The target was a bacterial protein containing a Panacea domain of the SocA antitoxin type. Its binding site joined an exposed strand near the C terminus to a hydrophobic, mostly helical surface bordered by charged residues. All structures and binding outcomes described here were computed, not measured.

Target sequence: MISCFDVANFFLSQADEDAGDLISNLKLQKLVYYAQGFHLAMFGQPLFSEEIQAWVHGPVIPELYQKFKIYDSKPLPSPEDFNLEVFKPEVLELLEDVQKIYGQFSAWKLKNMTYEELPWSSTETGQIISYQKMKEYFKTLLVDA

Starting minibinder, 69 residues: RKYGFLITFEYNDDTLIRMIFRKNGDGDFDPTLYIYDRSGSASFDDVLDFIFGDDDDDDLSFDDFFSKK

Modelled complex:
């Protein structure tokens, strides 16, 4: 089992500062959340064990928030020496898909999307968003190709 | 992967938007939009602006965003 930090490093490694494709702490939280949700839906088990909580402005992984809070609202740095080989091929494909689909939305758009989704909306503020709620909801987002 | 990915937007009480992202031959996604508009008032350009338009509020601070309150 990998960590939420490994997943975060994937998304940070895909950011292209020269192309203006920078990732904020807010956007990072949402992308990591979507990766967990789809992993639960596709494979029946969590991608990482760190908990996701329902905060006022959407799902947050508190351990990830703590790591990057010193950057305030500034763009987050790309990871040094991060190796994508930590991911199984099927996980890497999922993360790439999440980046391509959800990475195109702004942090504020992603926040507003999570407000309308059952995992966050059915969890009291400050409480853990359960794996079961995420699994059930994200399965409804997978359709036949 | 054999999945398409569904995103649903509630544009307003009368208009629902479903986007289905399916992977193409290059490994990218080709979205299809389905617009379900009971009132007939939603234009395609307005829908695209709702989905992809700039609606950011730069007033939201880091502390405000990560509040548990």
């Amino acid at each position: 089992m990998i960590s939420c930090f490994d997943v975060a490093n994937f998304f940070l490694s895909q950011a292209d500062e020269d192309a203006g494709d920078l990732i904020s702490n807010l956007k990072l939280q949402k992308l990591v959340y979507y990766a967990q949700g789809f992993h639960l839906a596709m494979f029946g088990q969590p991608l990482f064990s760190e908990e996701i909580q329902a905060w006022v402005h959407g799902p947050v992984i508190p351990e990830l928030y703590q790591k990057f809070k010193i950057y305030d609202s500034k763009p987050l740095p790309s990871p040094e020496d991060f190796n994508l080989e930590v991911f199984k091929p099927e996980v890497l494909e999922l993360l790439e898909d999440v980046q391509k689909i959800y990475g195109q939305f702004s942090a504020w758009k992603l926040k507003n999307m999570t407000y309308e989704e059952l995992p966050w909306s059915s969890t009291e503020t400050g409480q853990i968003i359960s794996y079961q709620k995420m699994k059930e909801y994200f399965k409804t987002l997978l359709v036949d190709a | 992967r054999k999945y398409g990915f569904l995103i649903t937007f509630e544009y307003n009480d009368d208009t629902l938007i479903r986007m289905i992202f399916r992977k193409n031959g290059d490994g990218d996604f080709d979205p299809t939009l389905y617009i379900y508009d009971r009132s007939g008032s939603a234009s395609f350009d307005d829908v695209l602006d709702f989905i992809f338009g700039d609606d950011d509020d730069d007033d939201l601070s880091f502390d405000d965003f990560f509040s548990k309150k």

The binder's first strand paired with the target's, with backbone hydrogen bonds from binder G4 and L6 to target V143 and L141. Binder Y3, F5, I7 and F9 lay against the hydrophobic surface, while the C-terminal tail reached a separate patch around target W55. Each mutant was made from, and compared with, the best design so far, called the incumbent.

The first mutant, F50E, F52D and K68N, came out far behind in the prediction. Binder F52 had rested on target Q104 and F105, whereas aspartate found no lasting partner, and binder F9 also lost its hold on target F105 and K109. E50 preserved a backbone hydrogen bond to target K109, but N68 gave up target W55. Replacing rings with carboxylates beside a hydrophobic surface was probably costly.

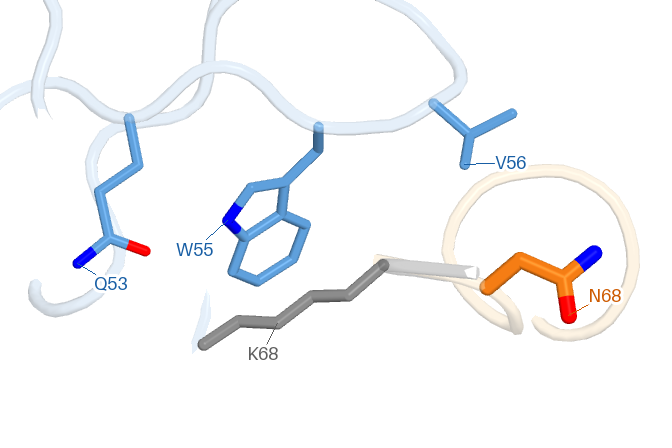
Binder K68N is shown near target Q53, W55 and V56, with the old side chain gray, the new one orange and target residues blue. The close-ups each come from a single predicted structure, whose polar contacts are dashed; the text goes by what most predictions agree on, which may be fewer bonds.

With L6Y, I51L and L60A, predicted affinity fell steeply. In the incumbent, L6 had packed against target L141 and L60 against target W108, while I51 only grazed the surface. The mutant could not be placed on the target reliably, so there were no new contacts to explain the loss.

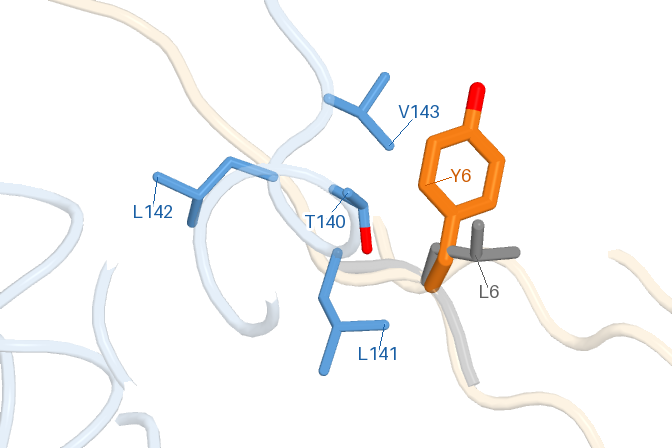
Binder L6Y is shown with target T140, L141, L142 and V143.

Combining L6Y with F65R and K69R gave a large predicted loss. Y6 kept the strand pairing and also reached target V143. In the tail, F65 had lain against target L26, H57 and K111, but arginine merely brushed target V56, and position 69 made little contact in either form. The bulkier strand residue or the added positive charge could have been responsible.

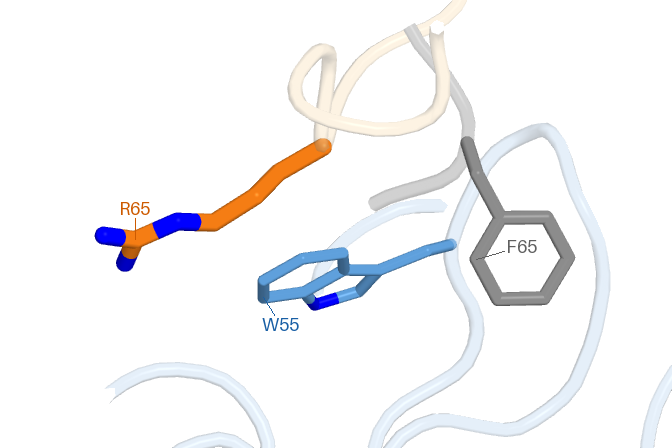
Binder F65R is shown near target W55, with the old binder laid onto the new pose.

The mutant Y3L, L6I and F66L was predicted to bind more weakly. L3 and I6 retained their predecessors' partners. Binder F66, however, had nestled among target N25, L26, Q29, W55, V60 and Y65, of which leucine reached only Y65. Hydrogen bonds from binder R22 to target D144 and binder S67 to target V56 also disappeared, leaving several possible causes.

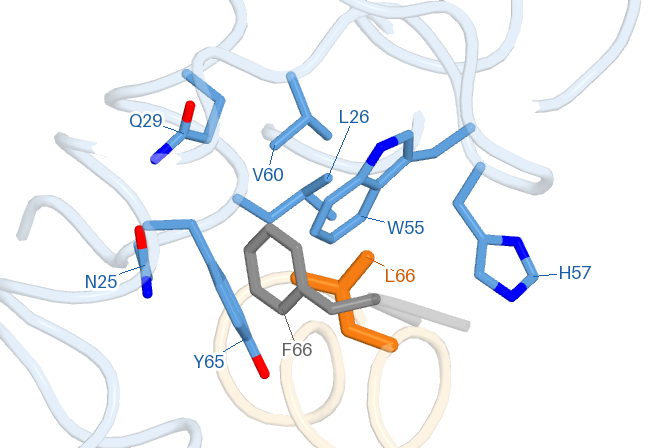
Binder F66L is shown among target N25, L26, Q29, W55, H57, V60 and Y65.

Predicted binding was essentially unchanged by I20V, F62I and F66W, and the incumbent stayed. Tryptophan took over the contacts of F66, and V20, like I20, only skimmed target V143. I62 exchanged target N25, Y65, K69 and D72 for S73, suggesting that the ring at binder position 62 was dispensable.

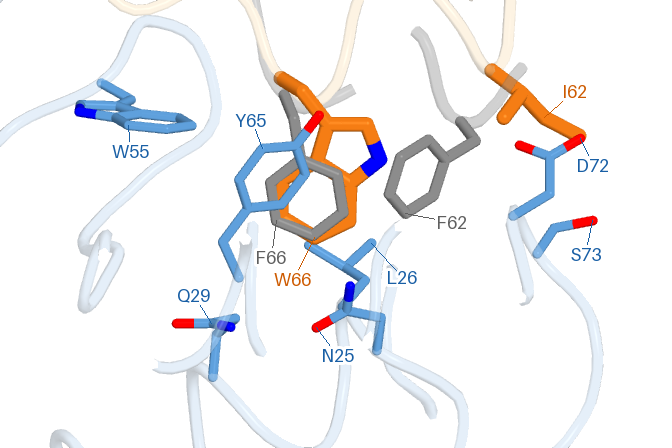
Binder F66W and F62I are shown with target N25, L26, Q29, W55, Y65, D72 and S73.

R1Y, Y3H and L6Q together reduced predicted binding. Unlike arginine, Y1 packed against target M42, E93 and L94 and hydrogen bonded to D97. Binder Q6 added a bond to the backbone of target T140, while H3 lost the tyrosine's contact with target M42. Making positions 3 and 6 more polar may have outweighed the additions, since polar groups must shed water to enter an interface.

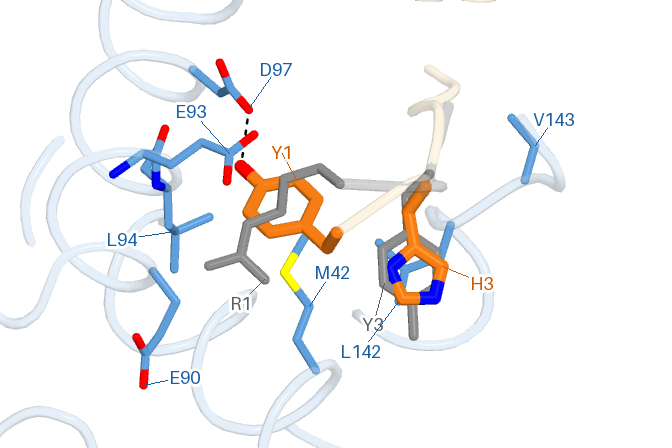
Binder R1Y and Y3H are shown with target M42, E90, E93, L94, D97, L142 and V143.

For L6Y, L60E and S67V, the predicted loss was large. Y6 again reached target V143, and V67 added packing against target V56 and H57. E60 still met target W108, but now brought a charge to its ring. Binder R22 lost target D144 and A145, which may indicate that tyrosine disturbed the surroundings of the paired strands.

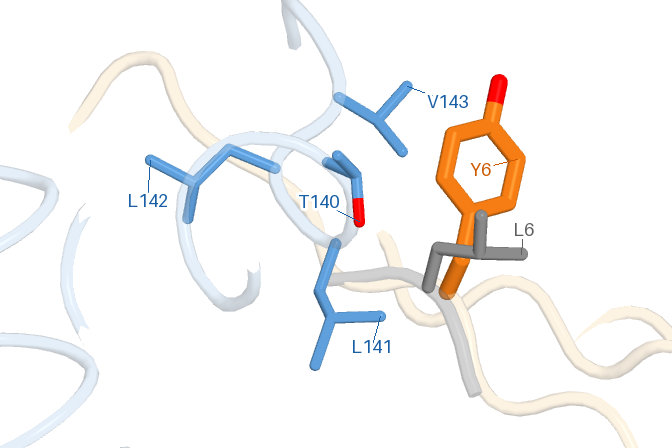
Binder L6Y is shown beside target T140, L141, L142 and V143.

The mutant F50W, F62N and F65N came out ahead in the prediction and became the incumbent. W50 kept the backbone bond to target K109 and added packing against that residue, whose long aliphatic stem suits a broad ring. The tail gave up contacts: N62 only grazed target S73, and N65 retained just target L26. The gain could have come from the tryptophan, the more polar tail, or both.

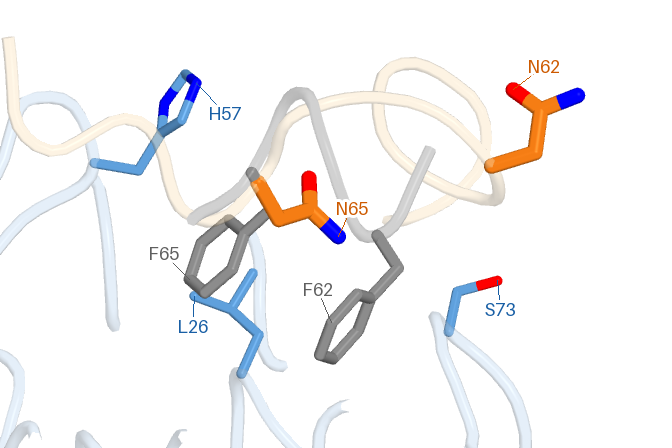
Binder F62N and F65N are shown with target L26, H57 and S73, the old binder overlaid on the new pose.

Adding G4M, I51F and F52M lowered predicted affinity sharply. M4 kept its backbone bond and packed against target V143 and A145, and F51 stayed on target F105. M52, however, lost target Q104 and F105. Because aspartate had done likewise, this spot seemed to need the aromatic ring, though crowding at position 4 may also have mattered.

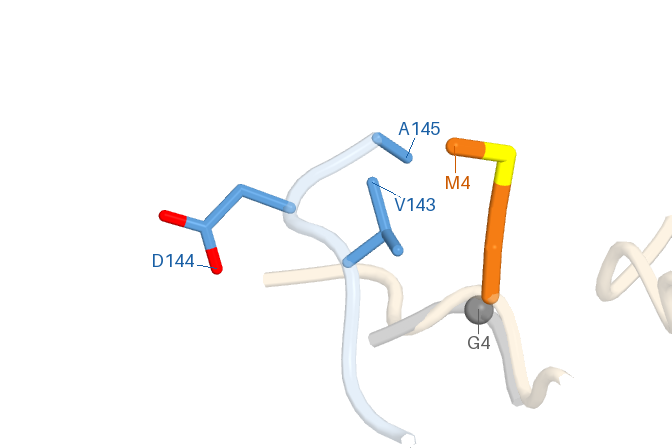
Binder G4M is shown with target V143, D144 and A145.

L6P, I7V and N65I put the next mutant far behind in the prediction. The smaller V7 still touched target Y102, F105 and M113, and I65 still touched target L26. P6 packed against target L141 but lost the backbone hydrogen bond to it. Proline has no amide hydrogen to donate, so broken strand pairing was the likeliest cause.

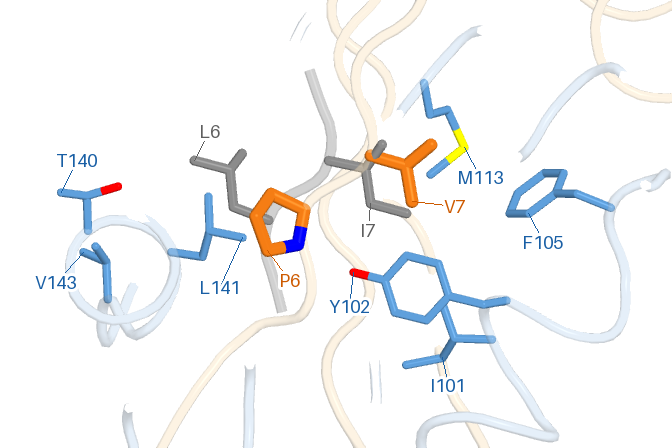
Binder I7V and L6P are shown with target I101, Y102, F105, M113, T140, L141 and V143.

K2H, N65L and K68G left predicted affinity about level and were not retained. Position 2 remained peripheral, and L65 added contact with target H57. Glycine removed the hydrogen bond from binder K68 to target Q53, along with its packing against target W55 and G126, and binder S67 let go of target V56. These tail contacts apparently contributed little, or were offset elsewhere.

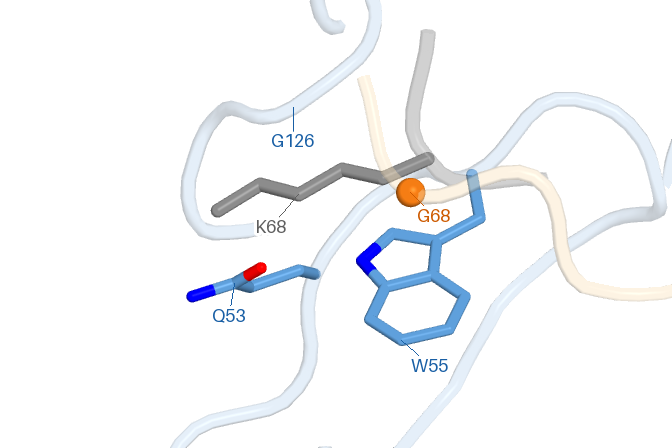
Binder K68G is shown with target Q53, W55 and G126.

The mutant R1S, G4A and F66S was predicted to bind more tightly and replaced the incumbent. S1 scarcely met the target, and A4 preserved the backbone bond to target V143. S66 abandoned the phenylalanine's entire pocket, the tail lost its hydrogen bonds to target V56 and H57, and the pose shifted. The contacts did not explain the gain, although alanine, being less flexible than glycine, may have steadied the strand.

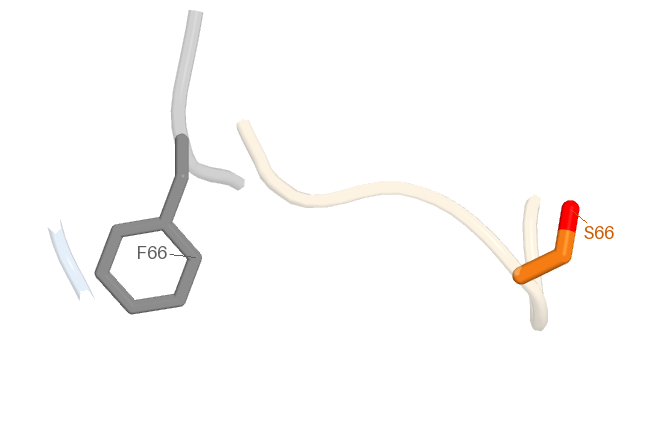
Binder F66S is shown with the old binder laid onto the new pose and no target residue near enough to draw.

Predicted binding was greatly reduced by L6Y, P31A and D58K. Position 31 stayed off the interface, and the formerly unengaged position 58 only brushed target W108. Y6 kept the backbone bond and added target V143 as the pose moved. Every mutant containing L6Y had suffered a large predicted loss, which implicated the tyrosine, although it was never tested alone.

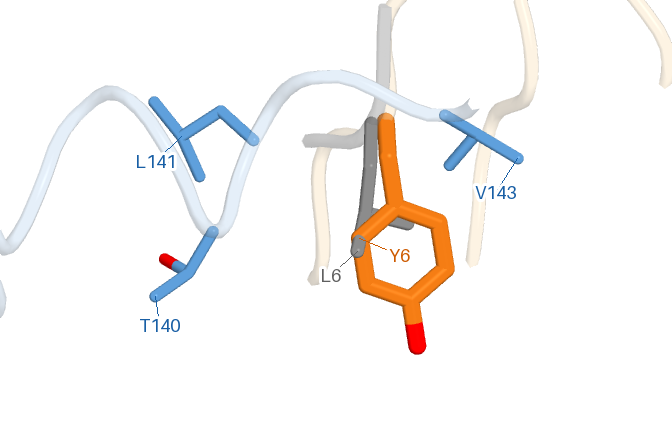
Binder L6Y is shown with target T140, L141 and V143.

T8P, D26S and W50F produced no clear predicted gain or loss, so the incumbent stood. P8 gained contact with target L141, S26 stayed clear of the target, and F50 lost the packing against target K109 while keeping the backbone bond. Either the tryptophan's contribution was modest or the other mutations compensated for its removal.

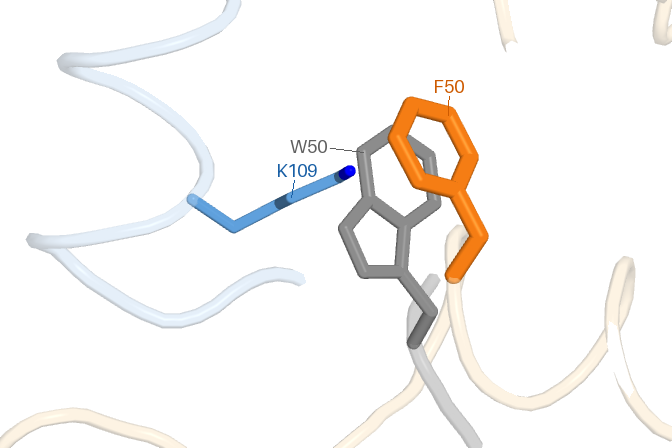
Binder W50F is shown beside target K109.

With A4F, I7K and G53Y, the binder was predicted to bind far more weakly. No dependable pose emerged, so only the old contacts offered clues. I7 had sat against target Y102, F105 and M113, an unfavorable setting for a lysine's charge. The new rings might also have crowded the strand pairing at position 4 or strained the loop at position 53.

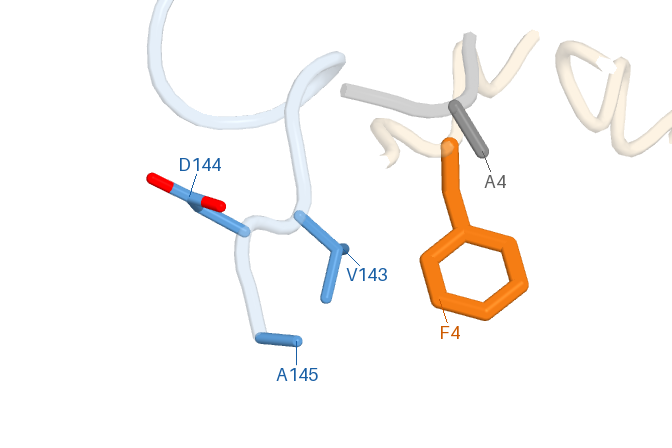
Binder A4F is shown with target V143, D144 and A145.

Y3R, F5M and R22M brought a large predicted loss. Binder F5 had spanned target F38, M42, D97, I101 and L142, whereas methionine reached only F38 and I101. R3 also lost target M42, M22 settled against target A145, and the pose shifted. Thinner aromatic coverage of the hydrophobic surface was a plausible cause.

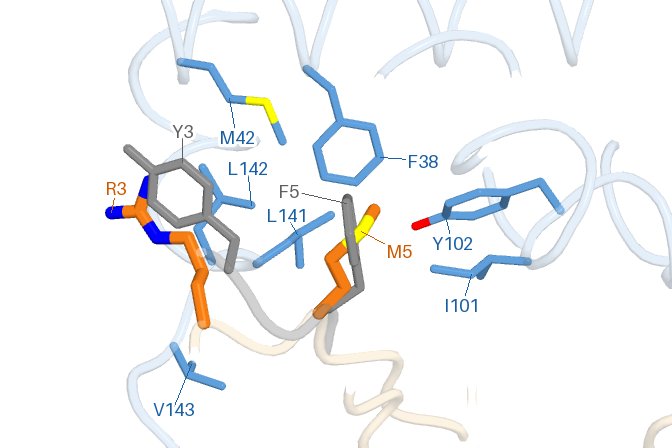
Binder F5M and Y3R are shown with target F38, M42, I101, Y102, L141, L142 and V143.

The best design overall carried R1S, G4A, F50W, F62N, F65N and F66S. It came out ahead of the starting design in the prediction, with a confidently modelled interface.

Final sequence: SKYAFLITFEYNDDTLIRMIFRKNGDGDFDPTLYIYDRSGSASFDDVLDWIFGDDDDDDLSNDDNSSKK

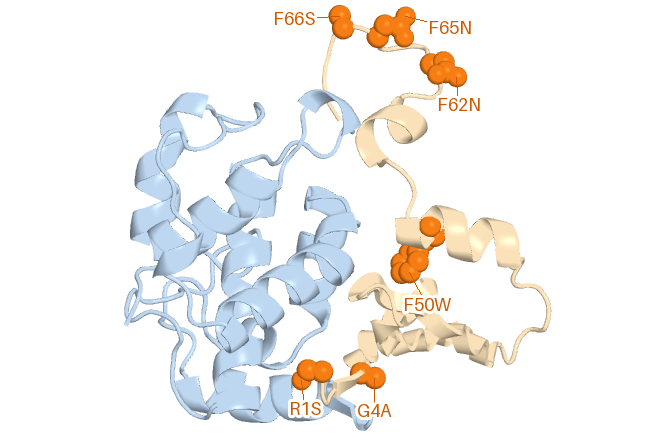
The final complex is shown with the target pale blue, the binder pale orange and side chains that differ from the start as orange spheres.

For this target, the predictions favored a binder strand whose backbone paired with target V143 and L141, with a small residue at position 4 and leucine at 6. Aromatic binder Y3 and F5 covered the surface around target M42, while hydrophobic I7, F9 and I51 and the ring of F52 gathered around target F105. An aromatic residue at position 50 sat beside target K109. Salt bridges from binder K23 to target E93 and D97, and from binder D28 to target K100, persisted but were never tested by mutation.

Because mutations came in groups, the cautions remained inferences. The predictions disfavored replacing binder L6, especially with tyrosine or proline, putting bulk at position 4 or charge at 7, and removing the rings at 3, 5 or 52. The tail could be polar and did not need to hold the patch around target W55, and extra contacts alone were no guarantee of a predicted gain.